# Nanobody mutations at the interface with a bacterial plasmid stabilization system protein

The target was a bacterial plasmid stabilization system protein, with the sequence: MYKIEVTKAFQEDIGRLDRKVARLVLDKAEWIAEHPEAARFPLRHMPEDLRGLHKYRAGDYRMFFWIAHERQHMVLYRVLHRSEAYRQLGL

The starting nanobody, numbered sequentially along its chain, was: QVQLVESGGGLVQAGGSLRLSCAASGSTAESLAMGWYRQAPGKQRELVATINSVGILTYADSVKGRFTISRDNAKNTVYLQMNSLKPEDTAVYYCRHVVLDGGRRVGYWGQGTQVTVSS

Predicted structure:
């Protein structure tokens, strides 16, 4: 299982979610950390600071993260409502 | 507000080396990426090298094998080691630092440092 790291931004994002949604997001993150090969296709056309970023659906929310294979870490970046995700990412 | 202080530019003969440094100060905002861009007269600013928060490196094809980007997270400083310099590397080199500030991606640019490679 890859070690899960969280950014400050992710901590703030998840703190704004109701408990049921937060649980769903964290359960999915844990599953991906156990099966990191499932994150095969990072987002296309991303700015260089977001290169390698992955997206995963958790209900009406989108979880954004990186997989750092060399150190076997999963880094949780943001969790954003699908209707705000582009704007909140600055895209 | 982040302030970027670049150093290490100058005049060097072809085949020589320079090491650029860029220190970021003035904010505790979470860092997403640091890197270097360059702009020669009459050309668009282009990416040279970046390193993001998870250590993913990007290099322009024209500098691969000659330039090395590195970062000291404790000092919020990014470095560019430039070896085997060519006249085509002559440009103003700009440090860029992207942070999360209040949940927004905010990019900062340094003032630039001139690198001139003479034949």
């Amino acid at each position: 299982m890859y070690k899960i790291e969280v950014t400050k931004a992710f901590q703030e994002d998840i703190g704004r979610l109701d408990r049921k949604v937060a649980r769903l997001v964290l359960d999915k993150a844990e599953w991906i950390a156990e099966h990191p090969e499932a994150a095969r296709f990072p987002l296309r056309h991303m700015p260089e600071d977001l290169r390698g970023l992955h997206k995963y659906r958790a209900g009406d929310y989108r979880m954004f993260f990186w997989i750092a294979h060399e150190r076997q870490h999963m880094v949780l970046y943001r969790v954003l409502h699908r209707s705000e995700a582009y704007r909140q990412l600055g895209l | 507000q982040v302030q970027l202080v670049e150093s290490g530019g100058g005049l060097v003969q072809a085949g020589g080396s320079l090491r650029l440094s860029c220190a970021a100060s003035g904010s505790t905002a979470e860092s997403l990426a640091m890197g270097w861009y360059r702009q020669a007269p009459g050309k668009q600013r282009e990416l040279v090298a970046t390193i993001n928060s998870v250590g993913i490196l990007t290099y322009a094809d024209s500098v691969k094998g000659r330039f090395t980007i590195s970062r000291d997270n404790a000092k919020n400083t990014v470095y560019l080691q430039m070896n085997s310099l060519k006249p085509e590397d002559t440009a103003v080199y700009y440090c860029r630092h992207v942070v999360l500030d209040g949940g927004r991606r905010v990019g900062y640019w340094g003032q630039g440092t001139q690198v001139t490679v003479s034949s």

All structures and binding outcomes described here were predicted from a modelled interface rather than measured.

## CDR1 and CDR3 beside the target's acidic loop

The first trial changed the binder from T to I at position 28, A to S at position 33 and L to Y at position 100. In CDR1, T28 had no lasting target contact and A33 lay against the target's D49, while L100 in CDR3 rested on the target's Y77. The predicted interaction benefited greatly, and this variant became the best design so far. I28 still made no lasting contact. S33 stayed against D49 and added a hydrogen bond to the target's E48, and Y100 lay against the target's A9 and R78. The new hydroxyl and the broader ring may both have helped, but their effects could not be separated.

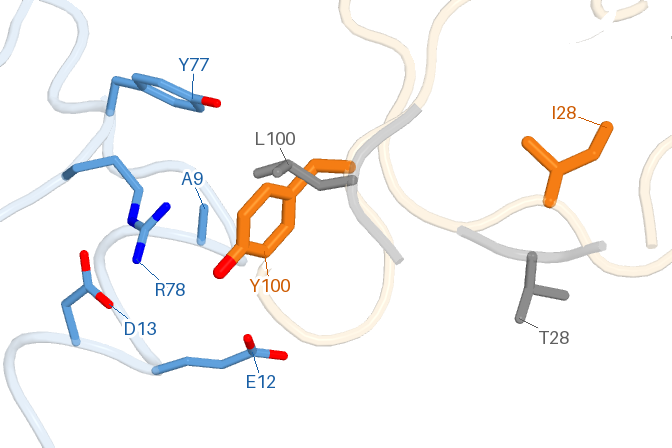
L to Y at position 100 and T to I at position 28 near target A9, E12, D13, Y77 and R78, with old side chains gray, new ones orange and target residues blue. These views use one predicted model apiece and draw its polar contacts as dashes; the description keeps to bonds found in a majority of the models.

The second trial changed S to R at position 33, replacing the serine that met the target's E48 and D49. With this mutation, the binder was predicted to be a much looser partner than the best design so far. The variant could not be placed with confidence. Although a positive charge would seem to suit two acidic neighbours, arginine may have been too large for the space.

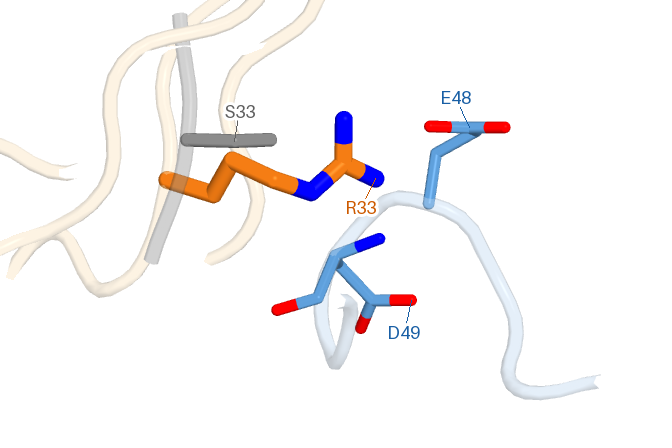
S to R at position 33, with target E48 and D49.

The third trial changed R to V at position 105 in CDR3, where arginine formed a salt bridge with the target's D49 and touched its L50. The computed verdict was strongly destabilizing for binding. No reliable complex emerged, plausibly because valine had neither the reach nor the charge to engage D49.

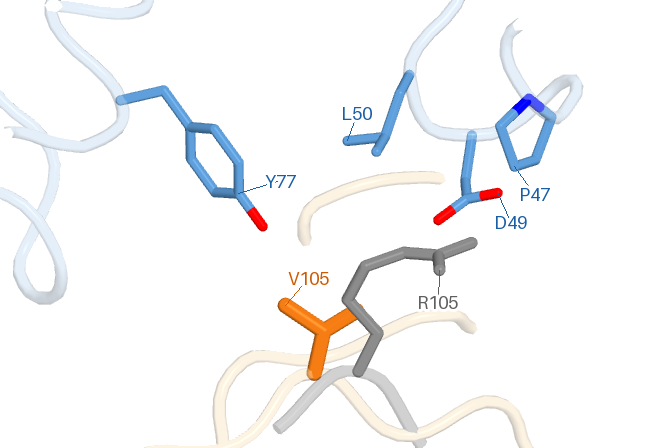
R to V at position 105, with target P47, D49, L50 and Y77.

## Contacts around the target's Y77 and R51

The fourth trial changed L to N at position 32, where leucine sat against the target's Y77. Under this variant, the interaction was predicted to be strongly disfavoured. N32 still touched Y77 and hydrogen-bonded to it, but the binder's E30 lost its side-by-side contact with the target's K8 and its bond to the A9 backbone. The polar contact apparently did not repay the loss of a hydrophobic one and the disturbance to CDR1.

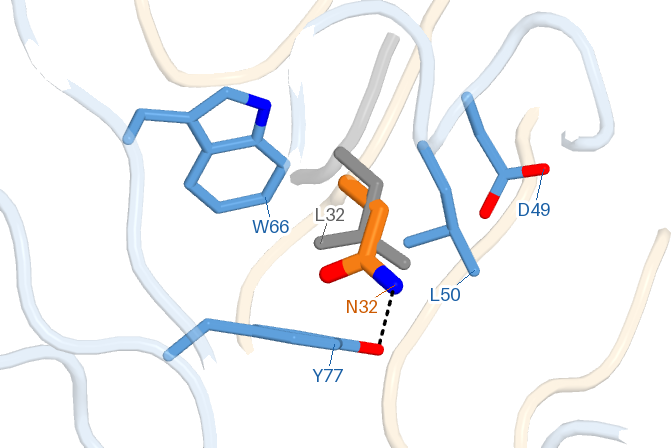
L to N at position 32, with target D49, L50, W66 and Y77.

The fifth trial changed I to S at position 56 in CDR2, where isoleucine lay against the target's R51. By the model's reckoning, the variant was a far weaker binder than the best design so far. S56 formed hydrogen bonds to R51, and the binder's R105 gained one to the target's G90 backbone, but the binder's N52 lost contact with D49. Arginine has a long nonpolar stem, and covering it may have mattered more than the added bonds.

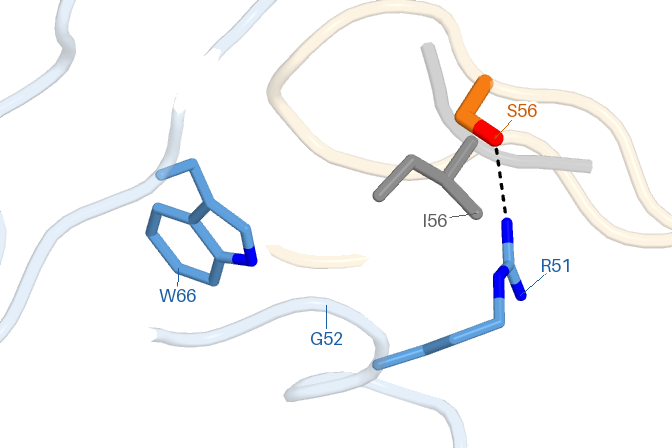
I to S at position 56, with target R51, G52 and W66.

The sixth trial combined L to F at position 32, N to V at position 52 and V to L at position 98. The binder's L32 had touched the target's Y77, N52 and V98 had touched D49, and N52 had also bonded to the R51 backbone. The modelled interaction suffered badly, and the binding position became uncertain. Crowding or the loss of the asparagine's hydrogen bond could have been responsible, but no single mutation could be blamed.

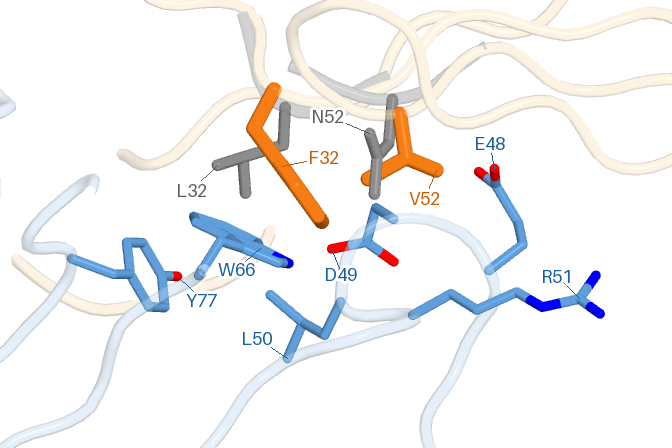
L to F at position 32 and N to V at position 52, laid onto the earlier design's pose, with target E48, D49, L50, R51, W66 and Y77.

The seventh trial changed E to P at position 30, T to N at position 58 and Y to L at position 100. The binder's E30 had touched the target's T7 and K8 and bonded to the backbone of K8 and A9. T58 had bonded to R51, and Y100 had covered A9 and R78. The target was expected to find this variant a much looser partner, and no dependable structure was obtained. Proline cannot make the side-chain hydrogen bonds of glutamate, although that was only one of the possible causes.

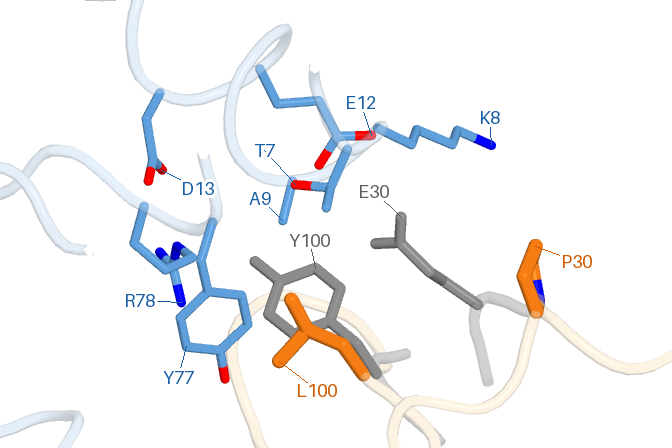
Y to L at position 100 and E to P at position 30, with target T7, K8, A9, E12, D13, Y77 and R78.

The eighth trial changed S to T at position 53, Y to S at position 100 and R to I at position 105. The binder's S53 had only grazed the target's W66, whereas Y100 had met A9 and R78, and R105 had met D49 and L50. The combination was computed to be highly destabilizing, and its placement was unresolved. Removing both the aromatic ring and the positive charge probably left CDR3 with little grip.

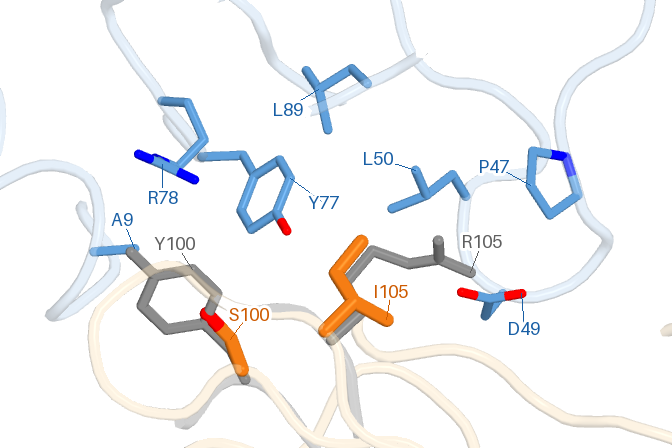
R to I at position 105 and Y to S at position 100, with target A9, P47, D49, L50, Y77, R78 and L89.

## The target's E48–R51 loop and K8 helix

The ninth trial changed T to S at position 58 in CDR2, where threonine both touched and hydrogen-bonded to the target's R51. The interaction was predicted to be disfavoured relative to the best design so far. S58 bonded to the target's E48 as well as R51 but no longer nestled against the arginine, suggesting that threonine's methyl group contributed to the fit.

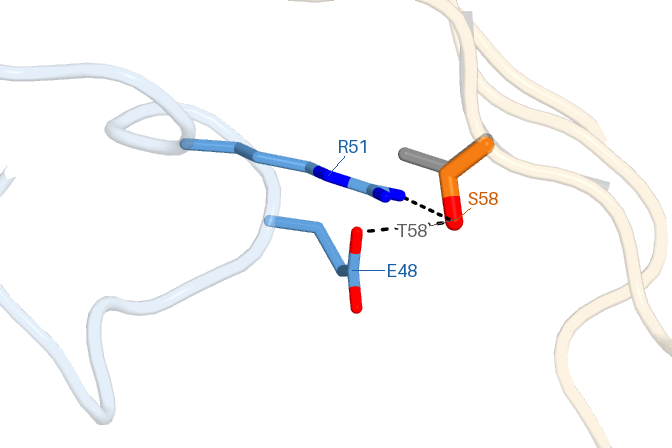
T to S at position 58, with target E48 and R51.

The tenth trial changed S to W at position 33, N to I at position 52 and Y to A at position 100. The binder's S33 and N52 had engaged the target's E48, D49 and R51, and Y100 its A9 and R78. The model judged the variant a far weaker binder and could not position it reliably. Bulky nonpolar groups beside an acidic loop were a plausible cause, as was the missing tyrosine ring.

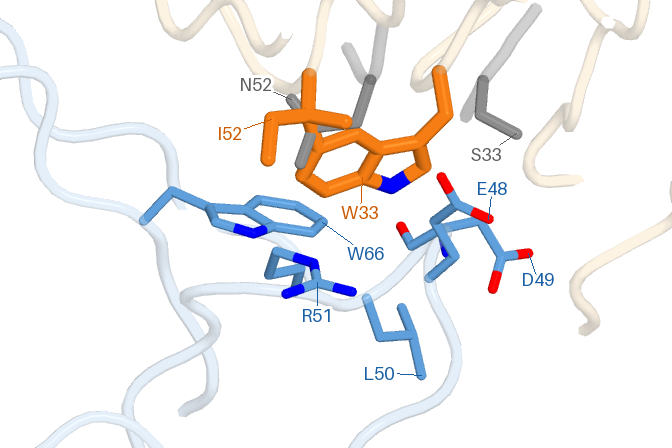
S to W at position 33 and N to I at position 52, with target E48, D49, L50, R51 and W66.

The eleventh trial changed S to N at position 33, again replacing the serine beside the target's E48 and D49. The predicted interaction suffered greatly, with no trustworthy arrangement of the two chains. Asparagine can donate hydrogen bonds, so this result, together with the arginine variant, pointed to a tight limit on size.

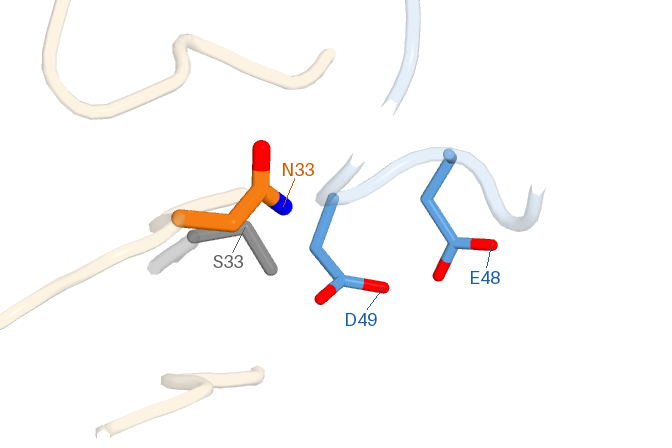
S to N at position 33, with target E48 and D49.

The twelfth trial changed I to T at position 56, replacing the isoleucine against the target's R51. This mutation was expected to make the binder a looser partner. T56 held no lasting target contact, and the binder's N52 again lost D49. The penalty was smaller than with serine, consistent with a preference for branched, nonpolar bulk here.

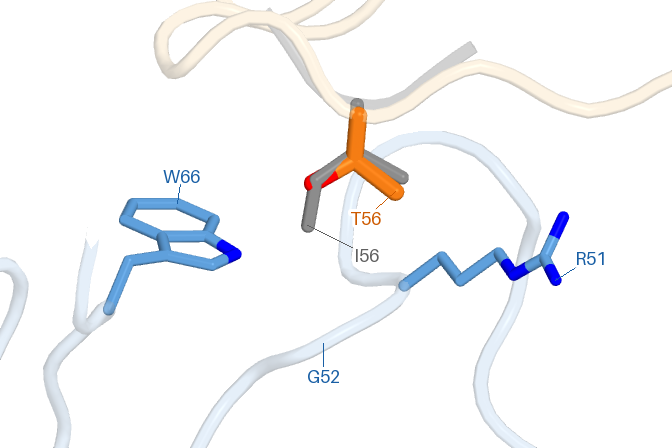
I to T at position 56, with target R51, G52 and W66.

The thirteenth trial changed T to K at position 58, replacing the threonine bonded to the target's R51. The computed verdict was destabilizing for binding. K58 touched the target's E48 and R51, but the hydrogen bond disappeared, as did the contact between the binder's N52 and D49. Lysine also brought its positive charge close to that of R51, which probably added repulsion.

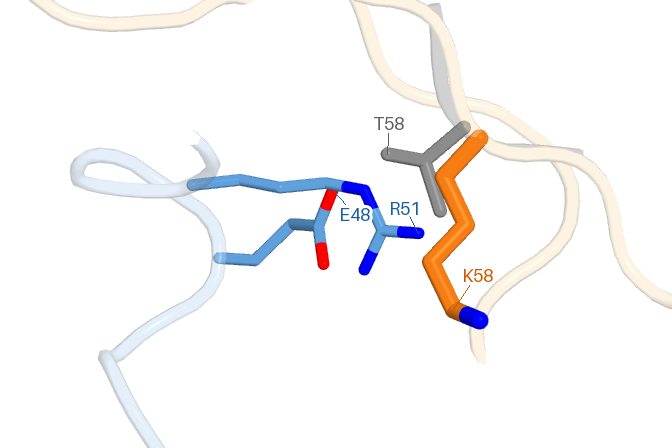
T to K at position 58, with target E48 and R51.

The fourteenth trial changed E to R at position 30, where glutamate touched the target's T7 and K8 and bonded to the backbone of K8 and A9. Under this variant, the modelled interaction was heavily disfavoured, and the complex could not be defined with confidence. Arginine cannot accept hydrogen bonds from backbone amides as a carboxylate can, and K8 may also have repelled it.

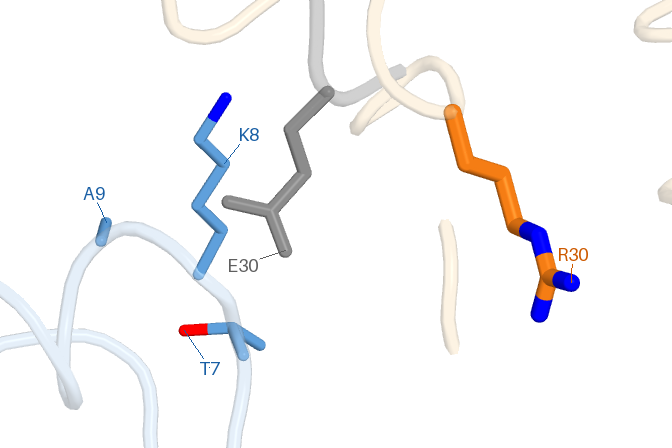
E to R at position 30, with target T7, K8 and A9.

## CDR2 and CDR3 at the target's W66 and D49

The fifteenth trial changed S to L at position 53, where serine only brushed the target's W66. By the model's reckoning, the variant was a stronger binder, and it became the best design so far. L53 settled against W66, probably covering aromatic surface that the short, polar serine had left unused.

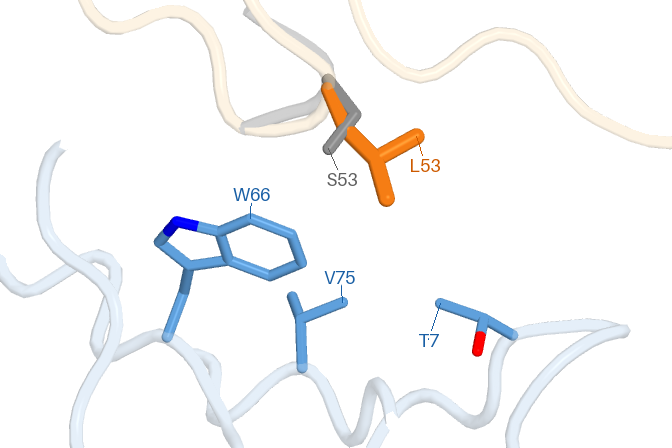
S to L at position 53, with target T7, W66 and V75.

The sixteenth trial changed V to K at position 98 in CDR3, where valine lay against the target's D49. The predicted interaction benefited, and this mutation was also carried forward. K98 kept that contact and formed salt bridges with both E48 and D49 of the target. The flexible lysine apparently had room to deliver a complementary charge to the acidic pair.

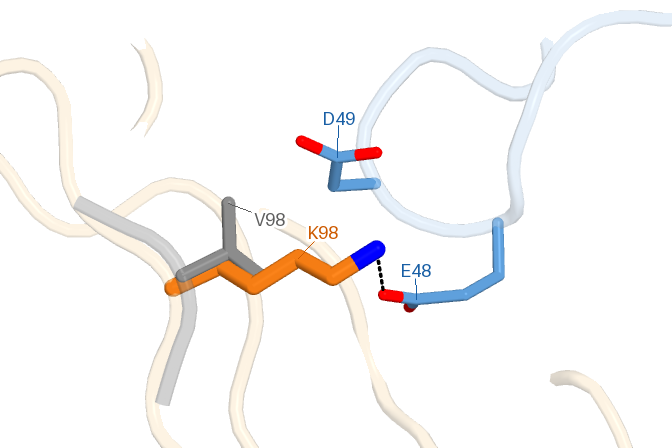
V to K at position 98, with target E48 and D49.

The seventeenth trial changed N to S at position 52, L to V at position 57 and R to K at position 105. The binder's N52 had touched the target's D49 and bonded to the R51 backbone, and the L57 backbone had bonded to R51. R105 had paired with D49, touched L50 and bonded to the backbone of L89 and G90. The variant was predicted to be a much looser partner than the best design so far. S52 and V57 only skimmed the target's E48 and R51, respectively, and K105 retained D49 alone. The binder's L47 and T50 also lost interactions with E48, and E30 lost its bond to A9. Keeping the charge at position 105 did not preserve arginine's wider contacts, although any of the mutations may have contributed to the decline.

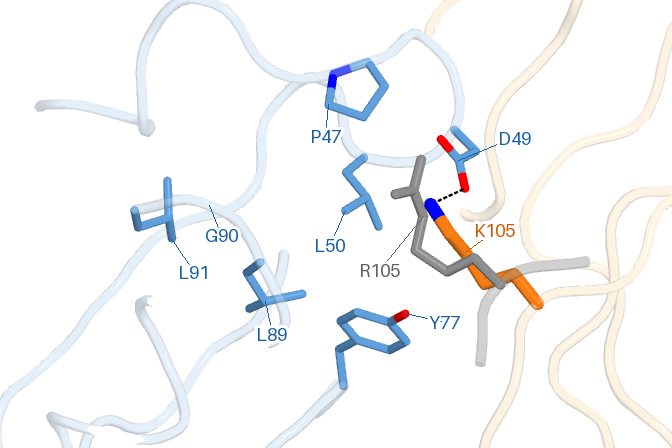
R to K at position 105, with target P47, D49, L50, Y77, L89, G90 and L91.

## The interface as a whole

The best design overall came from the sixteenth trial and was predicted to bind far better than the starting nanobody, with a confidently modelled interface. It carried T to I at position 28, A to S at position 33, S to L at position 53, V to K at position 98 and L to Y at position 100.

Its sequence was: QVQLVESGGGLVQAGGSLRLSCAASGSIAESLSMGWYRQAPGKQRELVATINLVGILTYADSVKGRFTISRDNAKNTVYLQMNSLKPEDTAVYYCRHKVYDGGRRVGYWGQGTQVTVSS

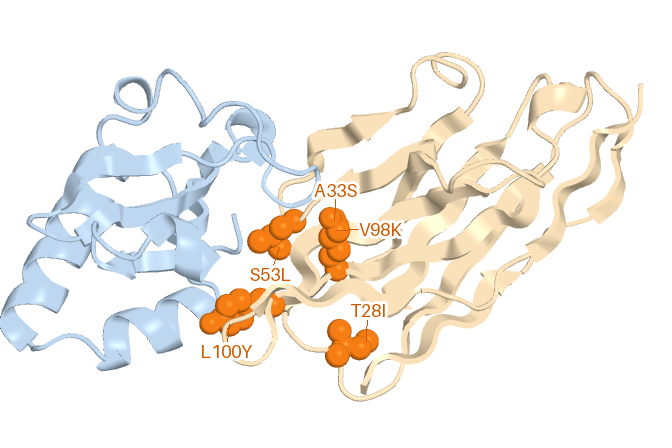
The final complex, with the target pale blue, the binder pale orange and side chains that differ from the start as orange spheres.

At the target's acidic E48 and D49, the predictions favoured positive charge from binder K98 and R105, alongside a small serine at position 33 and the hydrogen bonds of T50 and N52. They favoured hydrophobic side chains at binder positions 32, 53 and 56, against the target's Y77, W66 and R51, respectively, with threonine at position 58 also holding R51. At the target's K8 and A9, they favoured glutamate at binder position 30. Y100, never tested alone, covered the target's A9 and R78 and bonded to E12 in the final model.

The predictions argued against enlarging binder position 33 beyond serine, removing R105, or placing positive charge at positions 30 and 58, near the target's K8 and R51. They also argued against exchanging the hydrophobic contacts at positions 32 and 56 for polar ones, even when a new hydrogen bond formed.